# Designing a nanobody against a DUF3658 domain-containing protein

Target sequence: MTGTGPSDVELSAIDAFITAAVDTQWQKVALLIARALTDEQLNLADVQDATDHIAQRIACLVRSGRLEAAGDVSDWRHSEVRLAAHSPHAR

Starting nanobody, numbered sequentially like the target: QVQLQESGGGLVQPGGSLRLSCAASGFTSNDYFMSWVRQAPGEGREWVSSIYVDTGEKYYADSVKGRFTIARDNVKNTLYLLMDSLKSDDTAVYYCARLSTRSSGRAVSWGQGTQVTVSS

Structure prediction before any mutation:
């Protein structure tokens, strides 16, 4: 009955998690996904296709300029991200 | 159906060592993560370590880096967490988790946890 795709609130929470988890050092996208899947506040265990949704949000943050990418971010197994230098979250 | 069973927890003095095990069943592919996550009394869950089974690449939280080692025995399909130089802050229930990367349905399968207590 339940277990549909994420709501706008859930997408916003995923974005906040990713933004808080990254810094100016390169981080494997695969690791960010693994951390998000187990985060208590996100509570994604019952979300259908959660891995794909997290990967899509990371790609969206790269496209918007919040994150920089190394490698093809659509290939999340082989890419890295970091906080963009001009982002307010840059350190 | 994925099933996970942790073991190896116990009471240990500061500076001591423990090895946690997680026996896993129901897997037919190597495209997933196995993770250790812990929950201290009165706190939320804290990610500890992960291994990407396909490549064997290992990851650690800063709080455990250099003290904990994640390892996997492919033949027995068993995940380990080797914990050295234990501190009172490591006291928690430790959960093993399998993280689906491609399947529909449940993204995370959890074990039932094993208690680690570090006390003088």
């Amino acid at each position: 009955m339940t277990g549909t795709g994420p709501s706008d609130v859930e997408l916003s929470a995923i974005d906040a998690f990713i933004t808080a988890a990254v810094d100016t050092q390169w981080q494997k996208v695969a690791l960010l996904i693994a951390r998000a899947l187990t985060d208590e506040q996100l509570n994604l265990a019952d979300v259908q296709d959660a891995t794909d949704h997290i990967a899509q949000r990371i790609a969206c943050l790269v496209r918007s300029g919040r994150l920089e990418a190394a490698g093809d971010v659509s290939d999340w197994r082989h890419s890295e991200v970091r906080l963009a230098a001009h982002s307010p979250h840059a350190r | 159906q994925v099933q996970l069973q942790e073991s190896g927890g116990g009471l240990v003095q500061p500076g001591g060592s423990l090895r946690l095990s997680c026996a896993a069943s129901g897997f037919t592919s190597n495209d997933y993560f196995m993770s250790w996550v812990r929950q201290a009394p009165g706190e939320g869950r804290e990610w500890v370590s992960s291994i990407y089974v396909d490549t064997g690449e290992k990851y650690y939280a800063d709080s455990v880096k250099g003290r904990f080692t994640i390892a996997r025995d492919n033949v027995k399909n068993t995940l380990y967490l080797l914990m050295d130089s234990l501190k009172s802050d490591d006291t928690a229930v430790y959960y093993c988790a399998r993280l689906s990367t491609r399947s529909s349905g449940r993204a995370v399968s959890w074990g039932q946890g094993t208690q680690v207590t570090v006390s003088s």

All structures and outcomes here are computed predictions, not laboratory measurements.

## Trial 1: Y52L, A107R

What happens with leucine in CDR2 and arginine in CDR3? The calculation strongly disfavors the pair, so the starting nanobody remains the parent sequence. Binder Y52 has no steady contact, while A107 rests against target L37. The variant cannot be placed reliably, perhaps because a long, charged arginine suits that hydrophobic spot poorly.

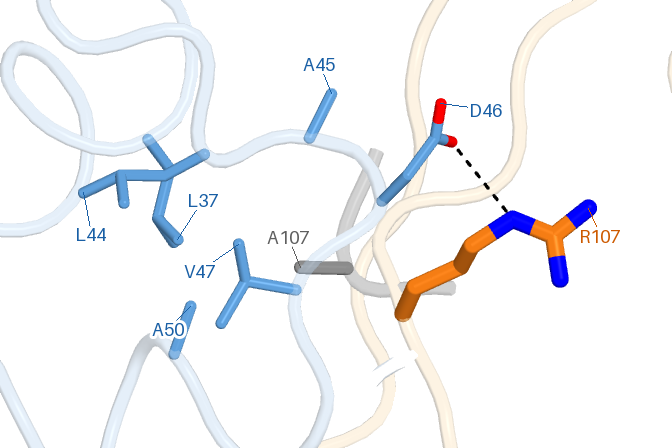
A107R near target L37, A45 and D46, with the old side chain gray, the new one orange and target residues blue. Each close-up shows one of several predicted models, with close polar atoms joined by dashes; only those that persist from model to model count as bonds in the text.

## Trial 2: Y52F, G105R, R106P, V108T

How does phenylalanine in CDR2 fare alongside three CDR3 mutations? The combination underperforms in silico and is dropped. Binder F52 stays unengaged, R105 only grazes target Q48, and proline removes the salt bridge to target D46. V108T exchanges packing on target L37 for target A45.

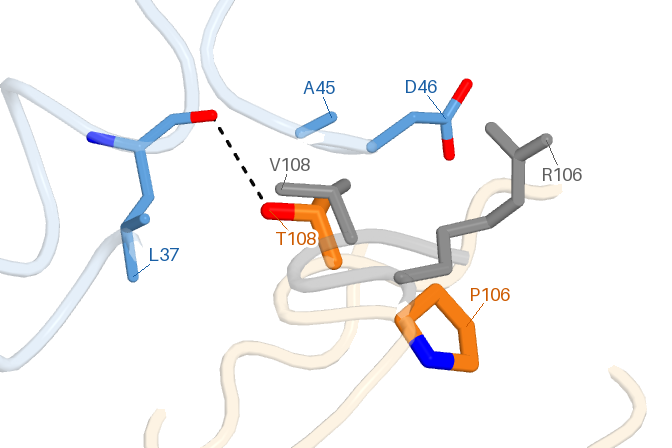
V108T and R106P beside target L37, A45 and D46.

## Trial 3: Y52L, G105K, R106S, V108T

What if those positions take leucine, lysine, serine and threonine? This design outperforms in silico and becomes the parent sequence. Binder L52 now packs against target W76, and Y32 and F33 gain contacts. K105 and S106 find no steady partner, and T108 only brushes target L37. The new packing may outweigh the lost salt bridges to target D46 and R77, though no mutation is isolated.

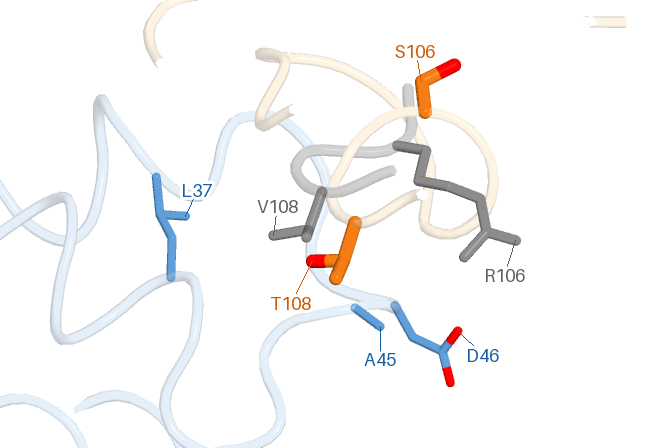
V108T and R106S beside target L37, A45 and D46.

## Trial 4: E57D, S104K

What do a shorter CDR2 acid and a CDR3 lysine do? They are favored by the calculation, and both join the parent sequence. The light contact at binder position 57 moves from target K28 to target R77. Unlike the unengaged serine, K104 forms a backbone hydrogen bond with target Q48. Binder L52 also gains target R77, and T101 regains target W76, suggesting better-seated loops.

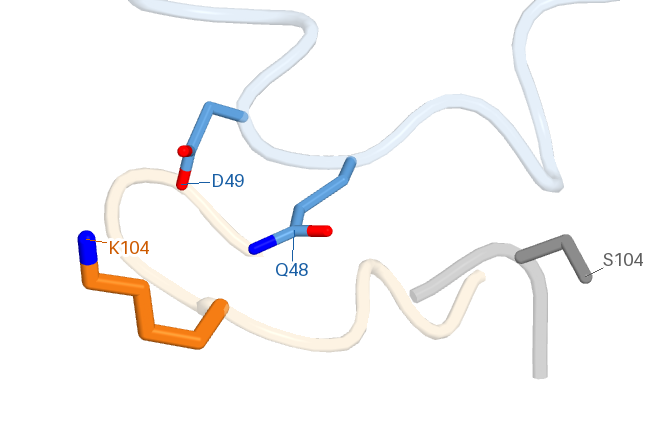
S104K near target Q48 and D49, with the old binder laid onto the new pose.

## Trial 5: L52Y, T55M, Y59L, K104Y

How do three CDR2 mutations combine with a CDR3 tyrosine? The result is expected to be a weaker binder and is set aside. Binder Y52 adds a hydrogen bond to target R77, and M55 packs against target H78. However, L59 trades target K28 and A30 for R35, and Y104 loses the bond to target Q48. These losses, with reduced framework packing, may outweigh the gains.

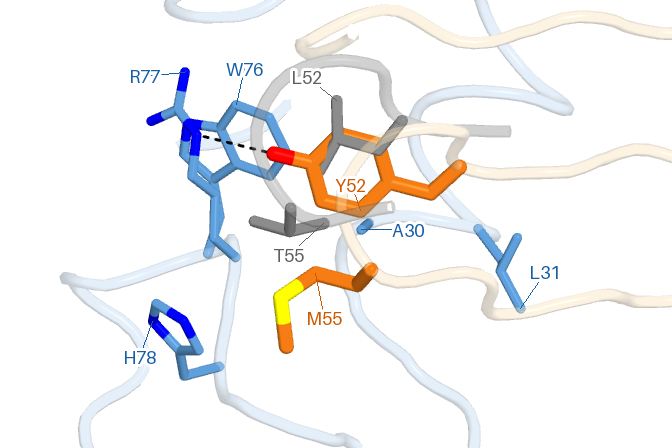
L52Y and T55M among target A30, W76, R77 and H78.

## Trial 6: Y59W, T101I, S103N, S106M

What follows from larger side chains in CDR2 and CDR3? The design underperforms badly in silico and is discarded. Binder W59 loses target A30, I101 loses target T51, and N103 has no steady partner, although M106 reaches target L37. The pose shifts, possibly to accommodate the bulk, and L52 leaves target W76.

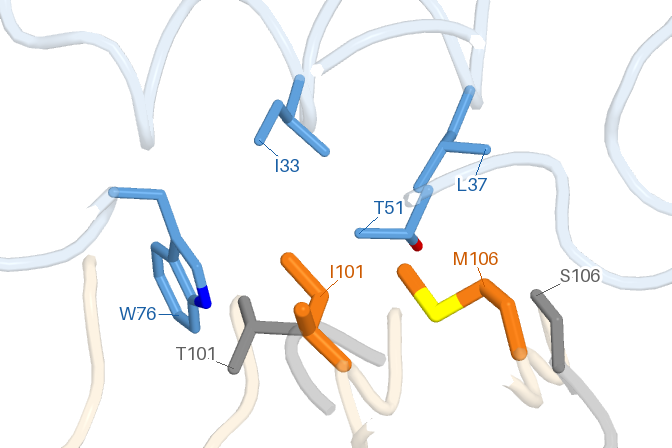
S106M and T101I near target L37, T51 and W76, with the old binder laid onto the new pose.

## Trial 7: F33I, L99V

What about smaller hydrophobic residues in CDR1 and CDR3? A much weaker binder is expected, so the parent sequence stays. Binder F33 spans target A30, A34, L37 and W76, whereas isoleucine keeps only the last. V99 holds target L37 but loses target T38. Both replacements seem too small to cover the target helix.

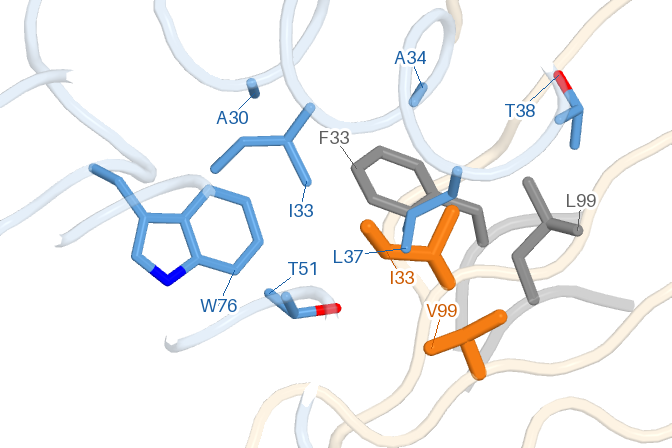
F33I and L99V facing target A30, A34, L37, T38 and W76.

## Trial 8: F33I, A107R

How does that isoleucine fare with a CDR3 arginine? The pair is strongly disfavored by the calculation and is not kept. Binder A107 merely skims target A45, while R107 hydrogen-bonds to the backbone of target D46. Yet isoleucine again loses target A30 and L37, and L52 leaves target W76 and R77. New polar contacts apparently cannot replace this packing.

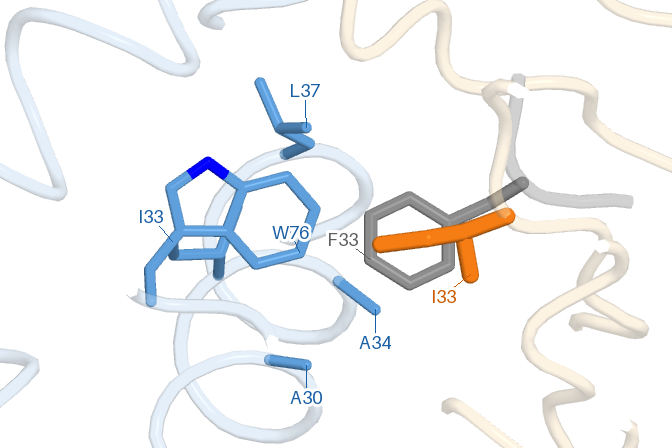
F33I facing target A30, A34, L37 and W76.

## Trial 9: F33Y, S106Y

What do tyrosines in CDR1 and CDR3 bring? They fall far short of the parent sequence in silico and are dropped. Binder F33 sits among nonpolar side chains, while S106 grazes target A45 and D46. Burying a hydroxyl at position 33 could be costly, but no reliable pose emerges to show the cause.

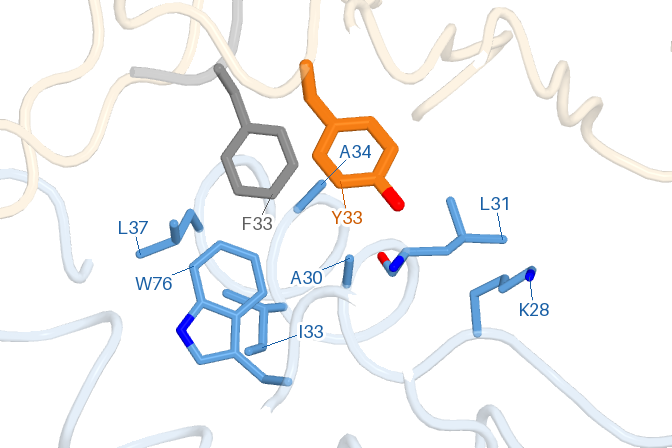
F33Y near target A30, A34, L37 and W76.

## Trial 10: L99K, T101Y

How does CDR3 respond to lysine and tyrosine? The calculation heavily disfavors them, leaving the parent sequence unchanged. Binder K99 retains target L37 but loses target T38, and Y101 gives up threonine's packing on target T51 and W76. Charge beside a hydrophobic patch and an oversized ring may both contribute.

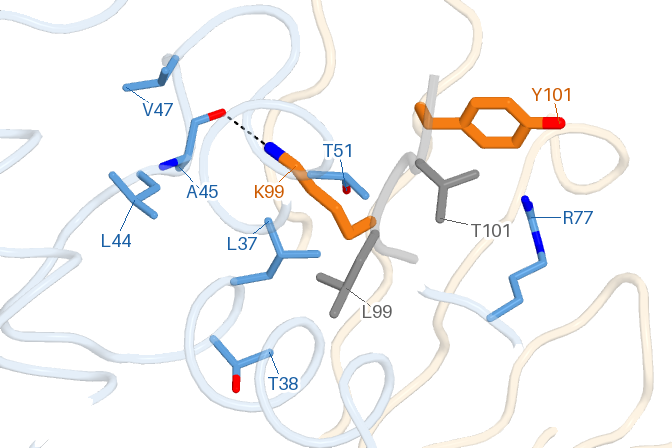
L99K and T101Y near target L37, T38, T51 and R77.

## Trial 11: L52Y, K104S, K105G, S106R

What if four loop positions return to their starting residues? This variant is expected to bind far more weakly and is rejected. Binder R106 restores the salt bridge to target D46, and G105 remains marginal. Y52 hydrogen-bonds to target R77 but loses target W76, while S104 loses the bond to target Q48. The recovered charge pairing seems insufficient compensation.

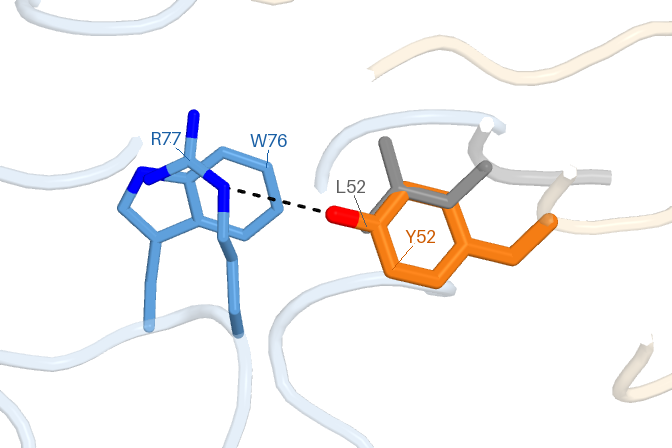
L52Y beside target W76 and R77.

## Trial 12: D54L, Y59I, T101N, T108L

What comes of three aliphatic residues and an asparagine across CDR2 and CDR3? The set greatly underperforms in silico and is dropped. Binder L54 cannot keep aspartate's salt bridge to target R77, I59 retains only target L31, and N101 leaves target T51 and W76. The pose shifts, with position 108 moving from target A45 to target L37. The damage is probably shared.

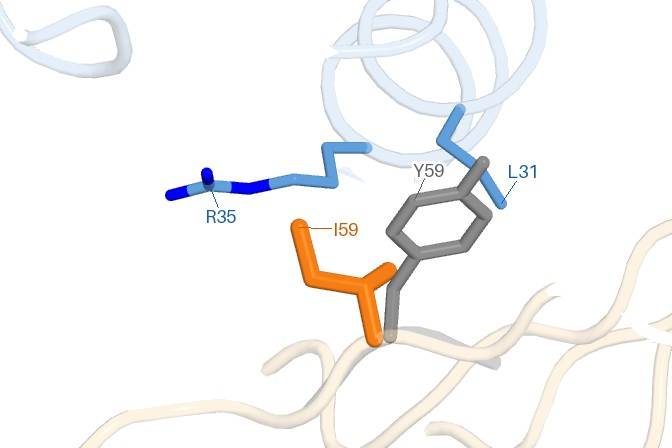
Y59I near target L31 and R35, with the old binder laid onto the new pose.

## Trial 13: Y59M, K104Q

How do methionine in CDR2 and glutamine in CDR3 compare with the parent sequence? They are disfavored by the calculation, and neither is kept. Like tyrosine, binder M59 covers target K28, A30 and L31, but Q104 loses the backbone hydrogen bond to target Q48. That loss is a plausible cause, although the missing ring may also matter.

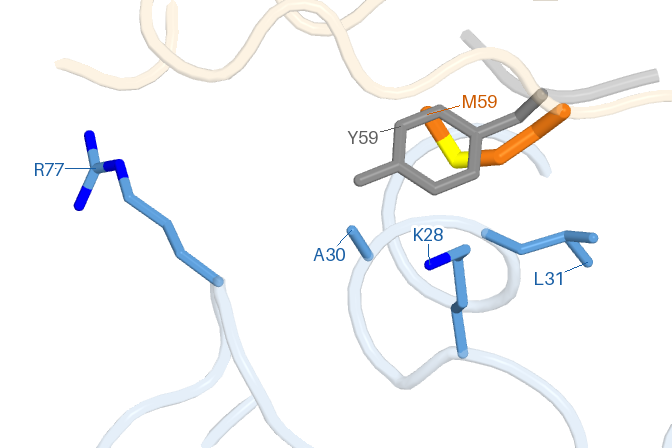
Y59M against target K28, A30 and L31.

## Trial 14: L52Q, T55Q, D57V, T101D

What happens when three CDR2 mutations accompany a CDR3 acid? A far weaker binder is expected, and the parent sequence stands. Binder T55 and D57 touch the target only lightly, but L52 and T101 both pack against target W76. More polar replacements may suit that ring poorly, though the variant has no dependable pose to inspect.

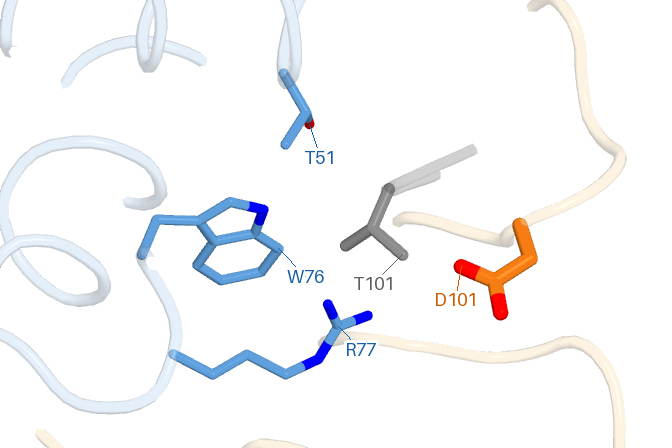
T101D near target T51, W76 and R77, with the variant laid onto the parent sequence's pose.

## Trial 15: L52Y, K104S

What if only these two positions revert? The calculation strongly disfavors the reversion, so it is discarded. Binder Y52 has no steady contact where leucine packs on target W76 and R77, and S104 loses the bond to target Q48. Binder D31 replaces D54 as the salt-bridge partner of target R77. This supports L52 and K104 together, without separating their contributions.

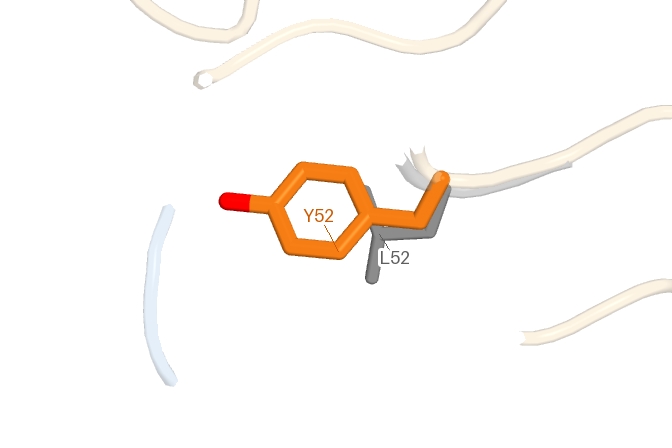
L52Y with the old binder laid onto the new pose and no target residue close enough to draw.

## Trial 16: T101N, T108R

What is the effect of replacing two CDR3 threonines? The design underperforms in silico and is not retained. Binder N101 trades packing on target T51 and W76 for a glancing contact with target D49, and R108 loosens the contact with target A45. Compact threonines appear to fit better, despite a new salt bridge between binder R45 and target E40.

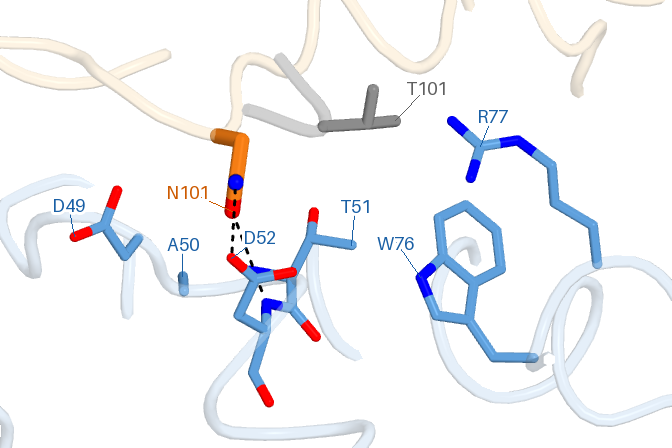
T101N near target D49, T51 and W76.

## What this target wants from a binder

The best design comes from trial 4 and carries Y52L, E57D, S104K, G105K, R106S and V108T. It far outperforms the starting nanobody in silico, with a confidently predicted interface.

Final sequence: QVQLQESGGGLVQPGGSLRLSCAASGFTSNDYFMSWVRQAPGEGREWVSSILVDTGDKYYADSVKGRFTIARDNVKNTLYLLMDSLKSDDTAVYYCARLSTRSKKSATSWGQGTQVTVSS

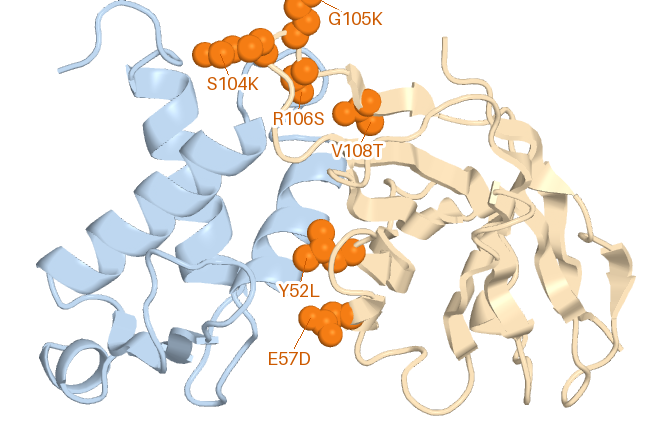
The whole final complex, with the target pale blue, the binder pale orange and mutated side chains as orange spheres.

The predictions favor hydrophobic coverage of the target's helical surface from A30 to T38. Binder F33, Y59 and L99 supply it, together with framework V37, W47 and W110, while R45 holds target E40. Around target W76 and R77, they favor a binder with leucine at 52, an acid at 54 and compact threonine at 101. Binder S100 and K104 add backbone hydrogen bonds to target T51 and Q48, and T108 rests on target A45.

Because the mutations come in groups, these preferences are inferences. The calculations argue against shrinking or adding polarity to binder F33 and L99, enlarging T101, placing arginine at 107, or giving up packing for extra salt bridges.